The target is the tRNA threonylcarbamoyladenosine biosynthesis protein TsaE from a Rhodospirillaceae bacterium.

Target sequence: MIELPDEAATCTFAACLASEAVAGDIIGLSGNLGVGKTVFARAFIRTLTRPDEVVPSPTFTLMQHYDSPRLAVYHYDLYRVESDNEVEELGFDDAMANAVSLIEWPERASVPQTEQRLDILIKEVYGACAEKRHLKINVGEGWSKRFQSILAVFEATAND

Starting minibinder sequence: SMSLEEKVRLFRELIEEARRHYPRIDRETLRLYAEDLEKHADDSEMLDYYIEKLRDAMEQYPPQ

Predicted structure:
Amino acid sequence: MIELPDEAATCTFAACLASEAVAGDIIGLSGNLGVGKTVFARAFIRTLTRPDEVVPSPTFTLMQHYDSPRLAVYHYDLYRVESDNEVEELGFDDAMANAVSLIEWPERASVPQTEQRLDILIKEVYGACAEKRHLKINVGEGWSKRFQSILAVFEATAND
Amino acid sequence: SMSLEEKVRLFRELIEEARRHYPRIDRETLRLYAEDLEKHADDSEMLDYYIEKLRDAMEQYPPQ
């Protein structure tokens, strides 16, 4: 479990994760409405593209593509998904070959289970300040070493 | 907590404010919000989701 004391820490962790991401990675973001999934996704994408990238959740399109010099990002929001047919049309196979897939509400669909999967549950902390979060992370085998590096960089950056 | 009727009213007001004062928010997206409001006016969770997403978009695109 990782503690995020405020929104700045949430953005810092997302940036650390983005810095280690590679093509084929699938990152699931779960948690209640308003918990910070889109804040996380925006910080992740801005690390790869540019600081002022406009990143709304792809509410009606279900997916938005972001190109960058090192790594493209497919940003999904599956909240509105009602059927498996909608998921098949998203083209996860093509995204997995060329980009990192960043998926809000991954539990709404049959998202591929691979060694490059990392799943983050973002939780509010009862009785704490409104921006405090806890992360519960399921780390796929292909992330094992990178995740250790992410934690080390995050702790060094958060203590500045 | 907000009633269903209060959420519908809030969402309508947000759509109208976005239409009038947030020119960078995609017009087709605002049209789809208005259309889906009529389809999901009795779905409290969907309204909460839409209100959150529209407010986030308004934060990303300051008004003019």

All structures and binding effects described here are computed predictions, not experimental measurements.

Problem: What does asparagine in place of the binder's Asp56 do?

Solution: The substitution is predicted to be strongly deleterious. Asp56, on helix 3, forms a salt bridge with the target's Arg42, and the candidate has no reliable bound position. Asparagine is similar in size but uncharged, which suggests that the charge matters.

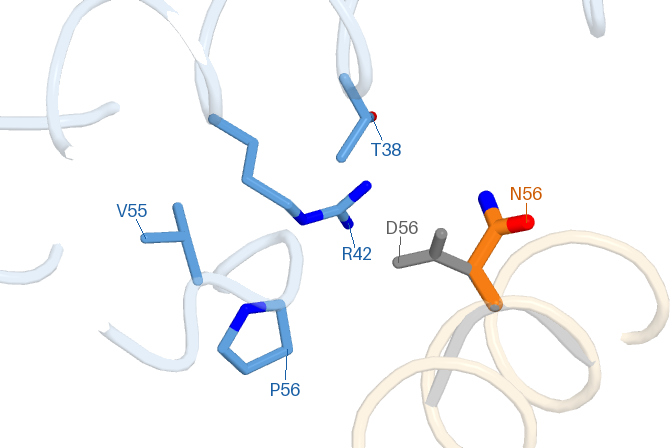
Asparagine (orange) in place of Asp56 (gray), overlaid on the earlier pose, with target Thr38, Arg42, Val55 and Pro56 in blue. These views use one predicted model apiece and draw its polar contacts as dashes; the text goes by what most predictions agree on, which may be fewer bonds.

Problem: How does histidine in place of Tyr33, on binder helix 2, fare?

Solution: This candidate is expected to be a weaker binder. Tyr33 rests against the target's Phe60. Histidine leaves the pose uncertain, perhaps because its smaller, more polar ring covers that phenylalanine less well.

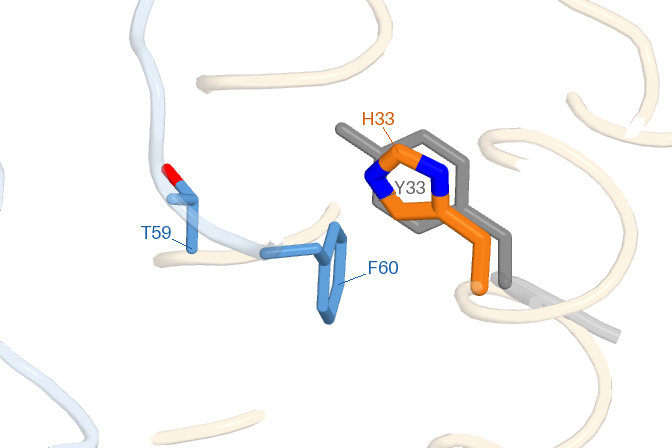
Histidine in place of Tyr33, with target Thr59 and Phe60.

Problem: What about alanine in place of Leu32, on the same helix?

Solution: It is predicted to be deleterious. Leu32 also leans on target Phe60, which a methyl group probably cannot reach as well. No dependable complex emerges.

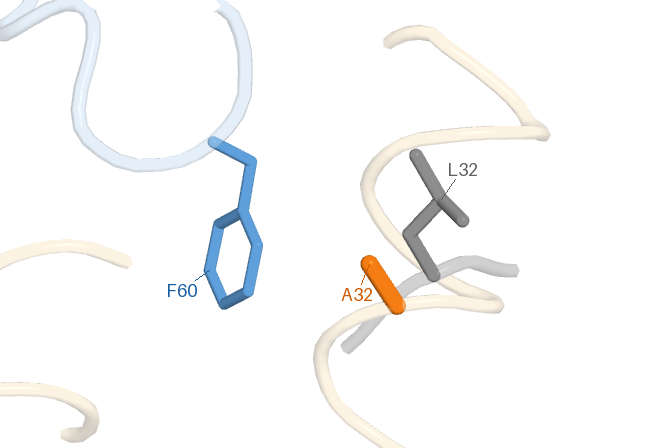
Alanine in place of Leu32, with target Phe60.

Problem: What follows from tryptophan in place of Glu45, on binder helix 3?

Solution: A much weaker binder is expected. Glu45 has a backbone hydrogen bond to target Tyr79. The bulky indole may crowd this spot, though the candidate's placement is too doubtful to tell.

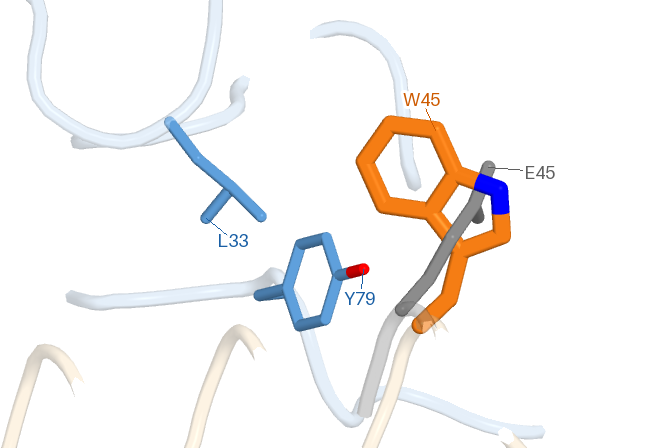
Tryptophan in place of Glu45, with target Leu33 and Tyr79.

Problem: How does the binder respond to isoleucine in place of Tyr33?

Solution: The predicted effect is deleterious, so the starting sequence remains the working design. As with histidine, the pose becomes unclear. Target Phe60 seems to prefer tyrosine's broad ring, and hydrophobicity alone appears insufficient.

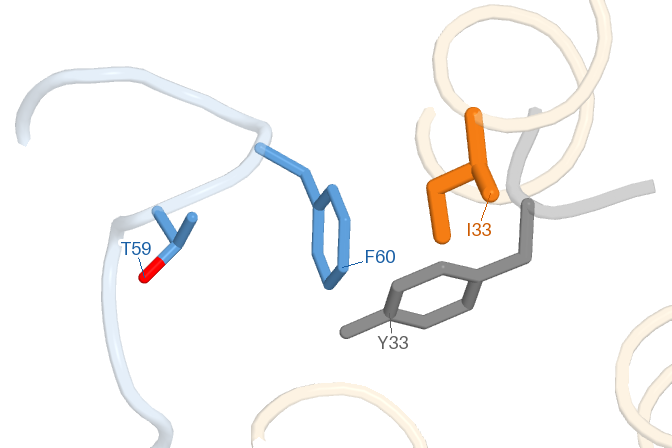
Isoleucine in place of Tyr33, with target Thr59 and Phe60.

Problem: What does tyrosine in place of His40, on binder helix 2, do?

Solution: It is predicted to be beneficial and enters the working design. His40 has no consistent target contact, whereas tyrosine grazes target Glu82. Meanwhile, binder Glu45 loses its backbone hydrogen bond to target Tyr79, and binder Met46 its packing against target Arg80. These contacts do not readily explain the gain.

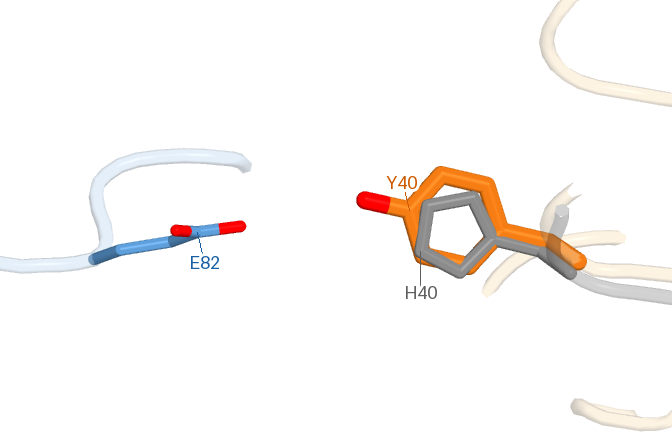
Tyrosine in place of His40, with target Glu82.

Problem: What happens with aspartate in place of the binder's Leu32?

Solution: The candidate is expected to be a far weaker binder and cannot be placed with confidence. Like alanine, aspartate removes the leucine that meets target Phe60. It also puts a charge beside that nonpolar ring, where shedding water would probably be costly.

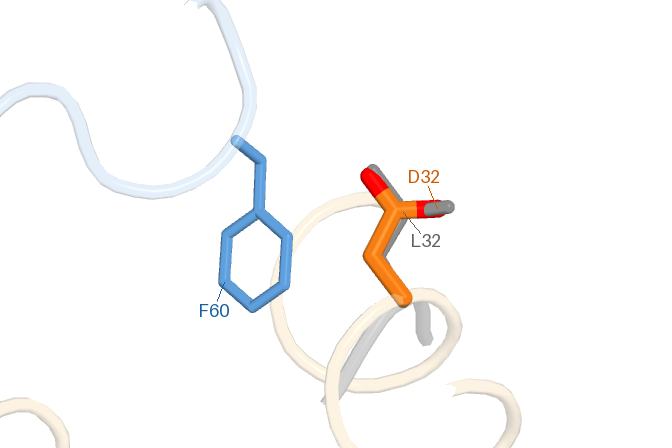
Aspartate in place of Leu32, with target Phe60.

Problem: How does leucine in place of Lys53, on binder helix 3, fare?

Solution: A strongly deleterious effect is predicted. On the target, the lysine hydrogen-bonds to Thr38, lies against Ser57 and forms salt bridges with Asp77 and Glu104. Leucine's side chain offers neither charge nor hydrogen bonds, which may be why no convincing pose remains.

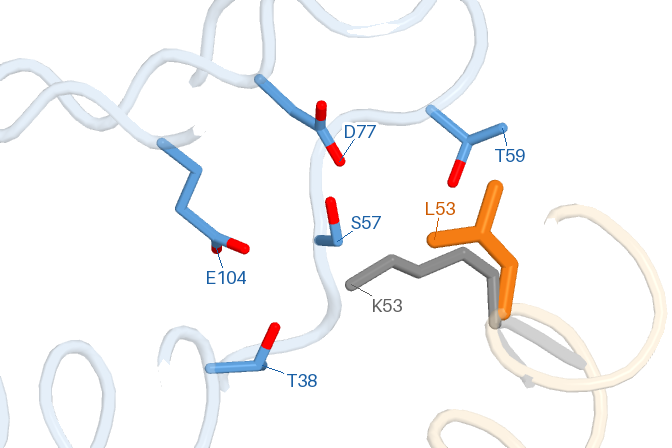
Leucine in place of Lys53, overlaid on the earlier pose, with target Thr38, Ser57, Asp77 and Glu104.

Problem: What about tyrosine in place of Ala57, on the same helix?

Solution: A stronger binder is expected, and the working design takes the substitution. Alanine makes no lasting contact, but tyrosine reaches target Pro56, and aromatic rings often stack well on proline. Binder Gln60 also settles against target Val54 and Val55 while losing its hydrogen bond to Arg46. The added packing plausibly outweighs that loss.

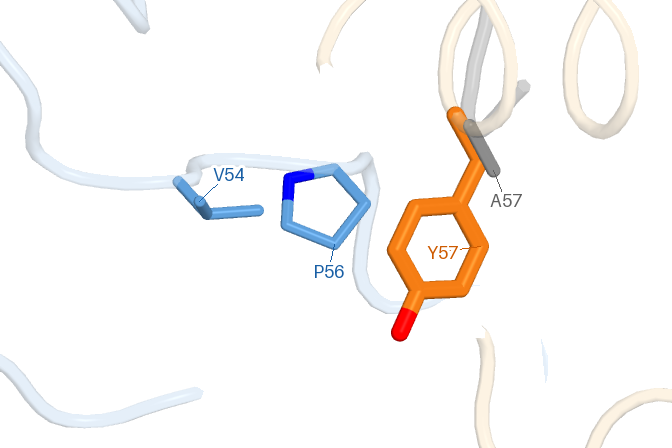
Tyrosine in place of Ala57, with target Val54 and Pro56.

Problem: What does aspartate in place of the binder's Glu45 do?

Solution: It is predicted to be neutral and is not kept. Glu45 now only brushes target Tyr79. The shorter acid restores the backbone hydrogen bond there, apparently with little net value.

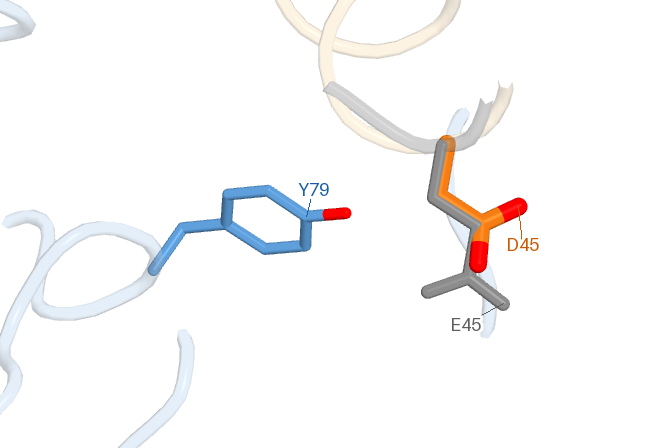
Aspartate in place of Glu45, with target Tyr79.

Problem: What follows from serine in place of Tyr49, on binder helix 3?

Solution: This candidate is expected to bind much more weakly. Tyr49 nestles among the target's Leu33, Thr59, Asp77, Tyr79 and Arg80 and hydrogen-bonds to Asp77. Serine keeps a hydroxyl but is presumably too short to fill that space, and the pose becomes unreliable.

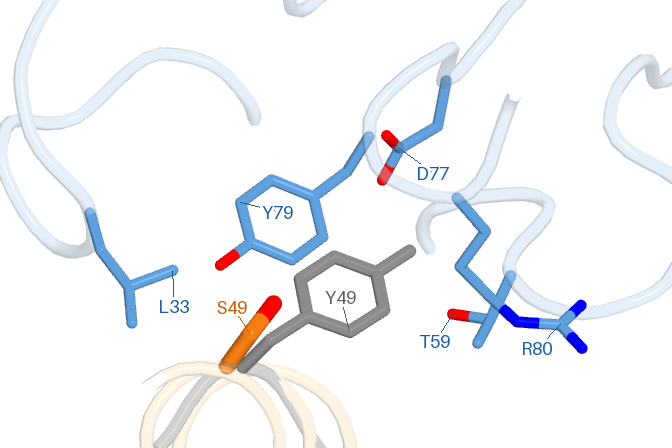
Serine in place of Tyr49, overlaid on the earlier pose, with target Leu33, Thr59, Asp77, Tyr79 and Arg80.

Problem: How does the binder respond to glutamine in place of Glu45?

Solution: The prediction is neutral, so glutamate stays. Glutamine keeps the faint contact with target Tyr79 and adds an equally faint one with Leu33. The negative charge looks dispensable here.

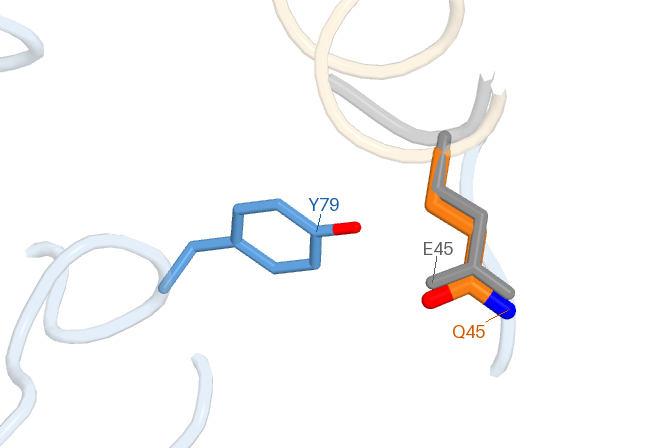
Glutamine in place of Glu45, with target Tyr79.

Problem: What happens with glutamate in place of the binder's Tyr49?

Solution: It is predicted to be strongly deleterious, leaving no trustworthy complex. As with serine, the likely cause is loss of the ring's packing. Glutamate may also repel target Asp77, the tyrosine's hydrogen-bond partner.

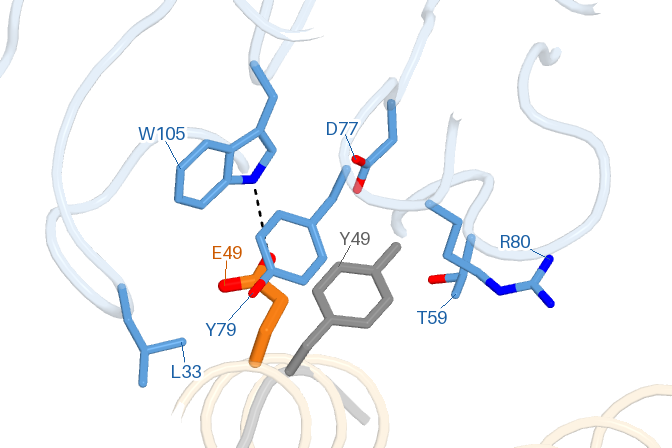
Glutamate in place of Tyr49, with target Leu33, Thr59, Asp77, Tyr79, Arg80 and Trp105.

Problem: How does methionine in place of the binder's Glu45 fare?

Solution: Binding is expected to be about the same, and the working design stands. Glutamate skims target Tyr79, and methionine skims both Tyr79 and Leu33. This peripheral position seems to accept a flexible nonpolar chain, although it does not accept tryptophan.

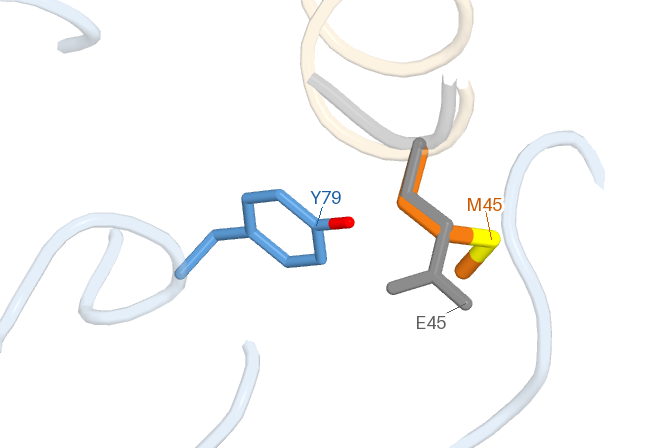
Methionine in place of Glu45, with target Tyr79.

Problem: What about leucine in place of Tyr61, in the loop after binder helix 3?

Solution: The substitution is predicted to be beneficial and is carried forward. Either side chain sits against target Val54. Elsewhere, binder Tyr57 gains packing against that valine, and binder Lys53 gains a hydrogen bond to target Ser57. Binder Thr29 loses its packing with target Phe60, and binder Gln60 its hydrogen bond to target Arg42. The smaller leucine may let its neighbors fit more snugly.

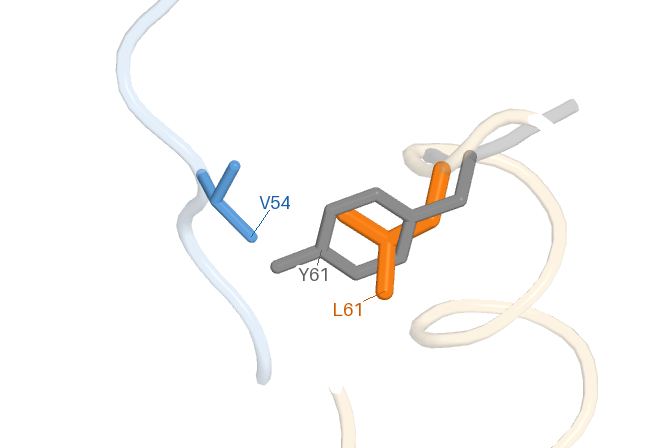
Leucine in place of Tyr61, with target Val54.

Problem: With Leu61 in the binder, what does aspartate in place of Glu45 do?

Solution: Again it is predicted to be neutral and is left out. Both acids make only glancing contact with target Leu33 and Tyr79, consistent with a minor role.

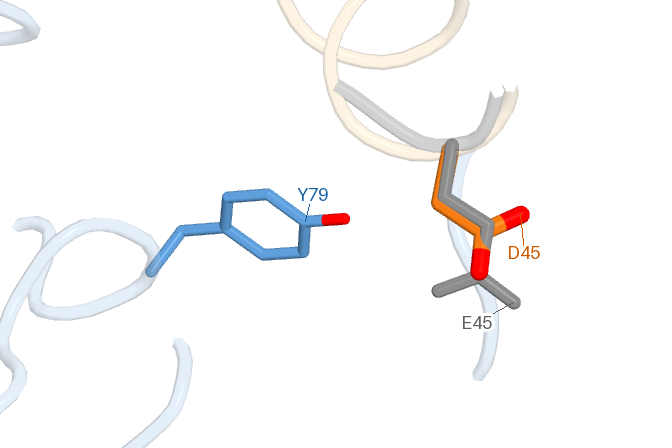
Aspartate in place of Glu45, with target Tyr79.

Problem: What follows from proline in place of Ser44, on binder helix 3?

Solution: No appreciable change in binding is expected, and serine stays. Neither residue steadily engages the target, although binder Lys53 loses its hydrogen bond to target Ser57. Proline is often tolerated near the start of a helix, which may apply here.

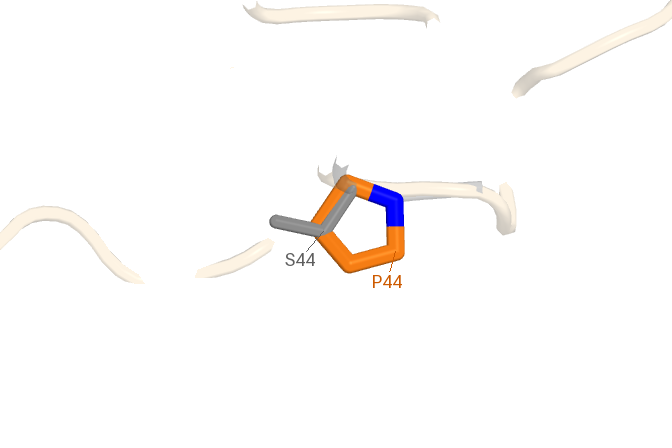
Proline in place of Ser44, with no target residue near enough to draw.

Problem: How does phenylalanine in place of Met46, on the same helix, fare?

Solution: The candidate is expected to be a weaker binder, so methionine stays. Both residues press against target Tyr79. Binder Thr29 regains contact with target Phe60, while binder Lys53 loses its hydrogen bond to target Ser57. That bond also disappears in the neutral proline candidate, so its loss is an incomplete explanation. The rigid ring may simply fit less well.

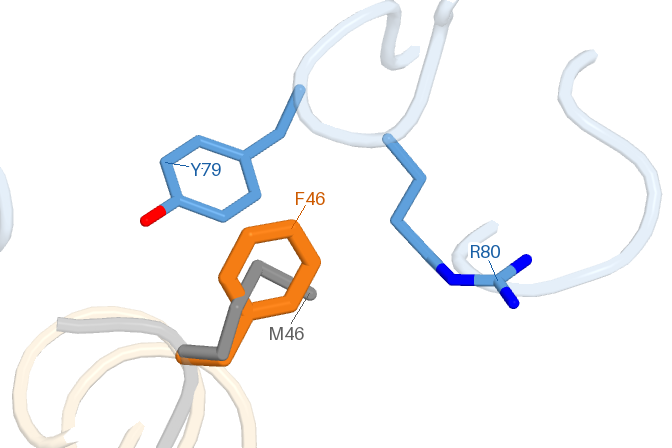
Phenylalanine in place of Met46, with target Tyr79 and Arg80.

The best design carries tyrosine in place of His40, tyrosine in place of Ala57 and leucine in place of Tyr61. It is expected to be a much stronger binder than the starting design, and its interface is modelled with confidence.

Final sequence: SMSLEEKVRLFRELIEEARRHYPRIDRETLRLYAEDLEKYADDSEMLDYYIEKLRDYMEQLPPQ

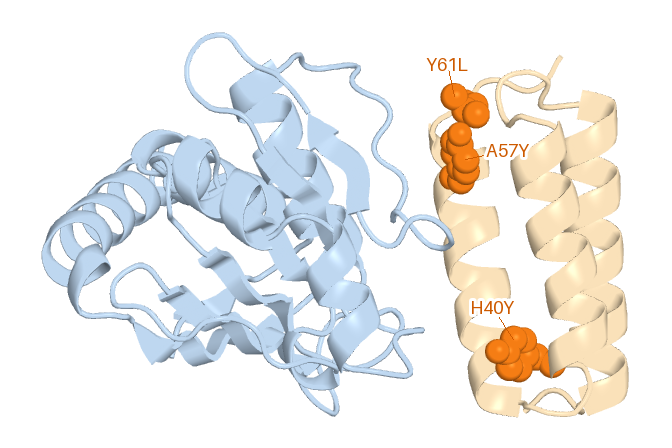
The final complex, with the target pale blue, the binder pale orange and the substituted side chains as orange spheres.

The predictions favor an interface carried mainly by binder helix 3. Position 49 calls for tyrosine, packed among target Leu33, Thr59, Tyr79 and Arg80 and bonded to Asp77. Lysine at 53 suits target Thr38, Ser57 and Glu104, and aspartate at 56 complements target Arg42. Tyrosine at 57 and leucine at 61 cover the target's nonpolar Val54 and Pro56 patch, while flexible methionine at 46 meets target Tyr79. On helix 2, the preferences are leucine at 32 and tyrosine at 33 against target Phe60, plus tyrosine at 40 for less evident reasons. Binder Asp36, Tyr50, Glu52 and Gln60 also contact the target, but alternatives there are untested.

The predictions disfavor removing the charges at binder positions 53 and 56, shrinking the side chains at 32, 33 or 49, placing acids at 32 or 49, and introducing bulky rings at 45 or 46. Position 45 otherwise tolerates the acidic, polar and nonpolar side chains tried.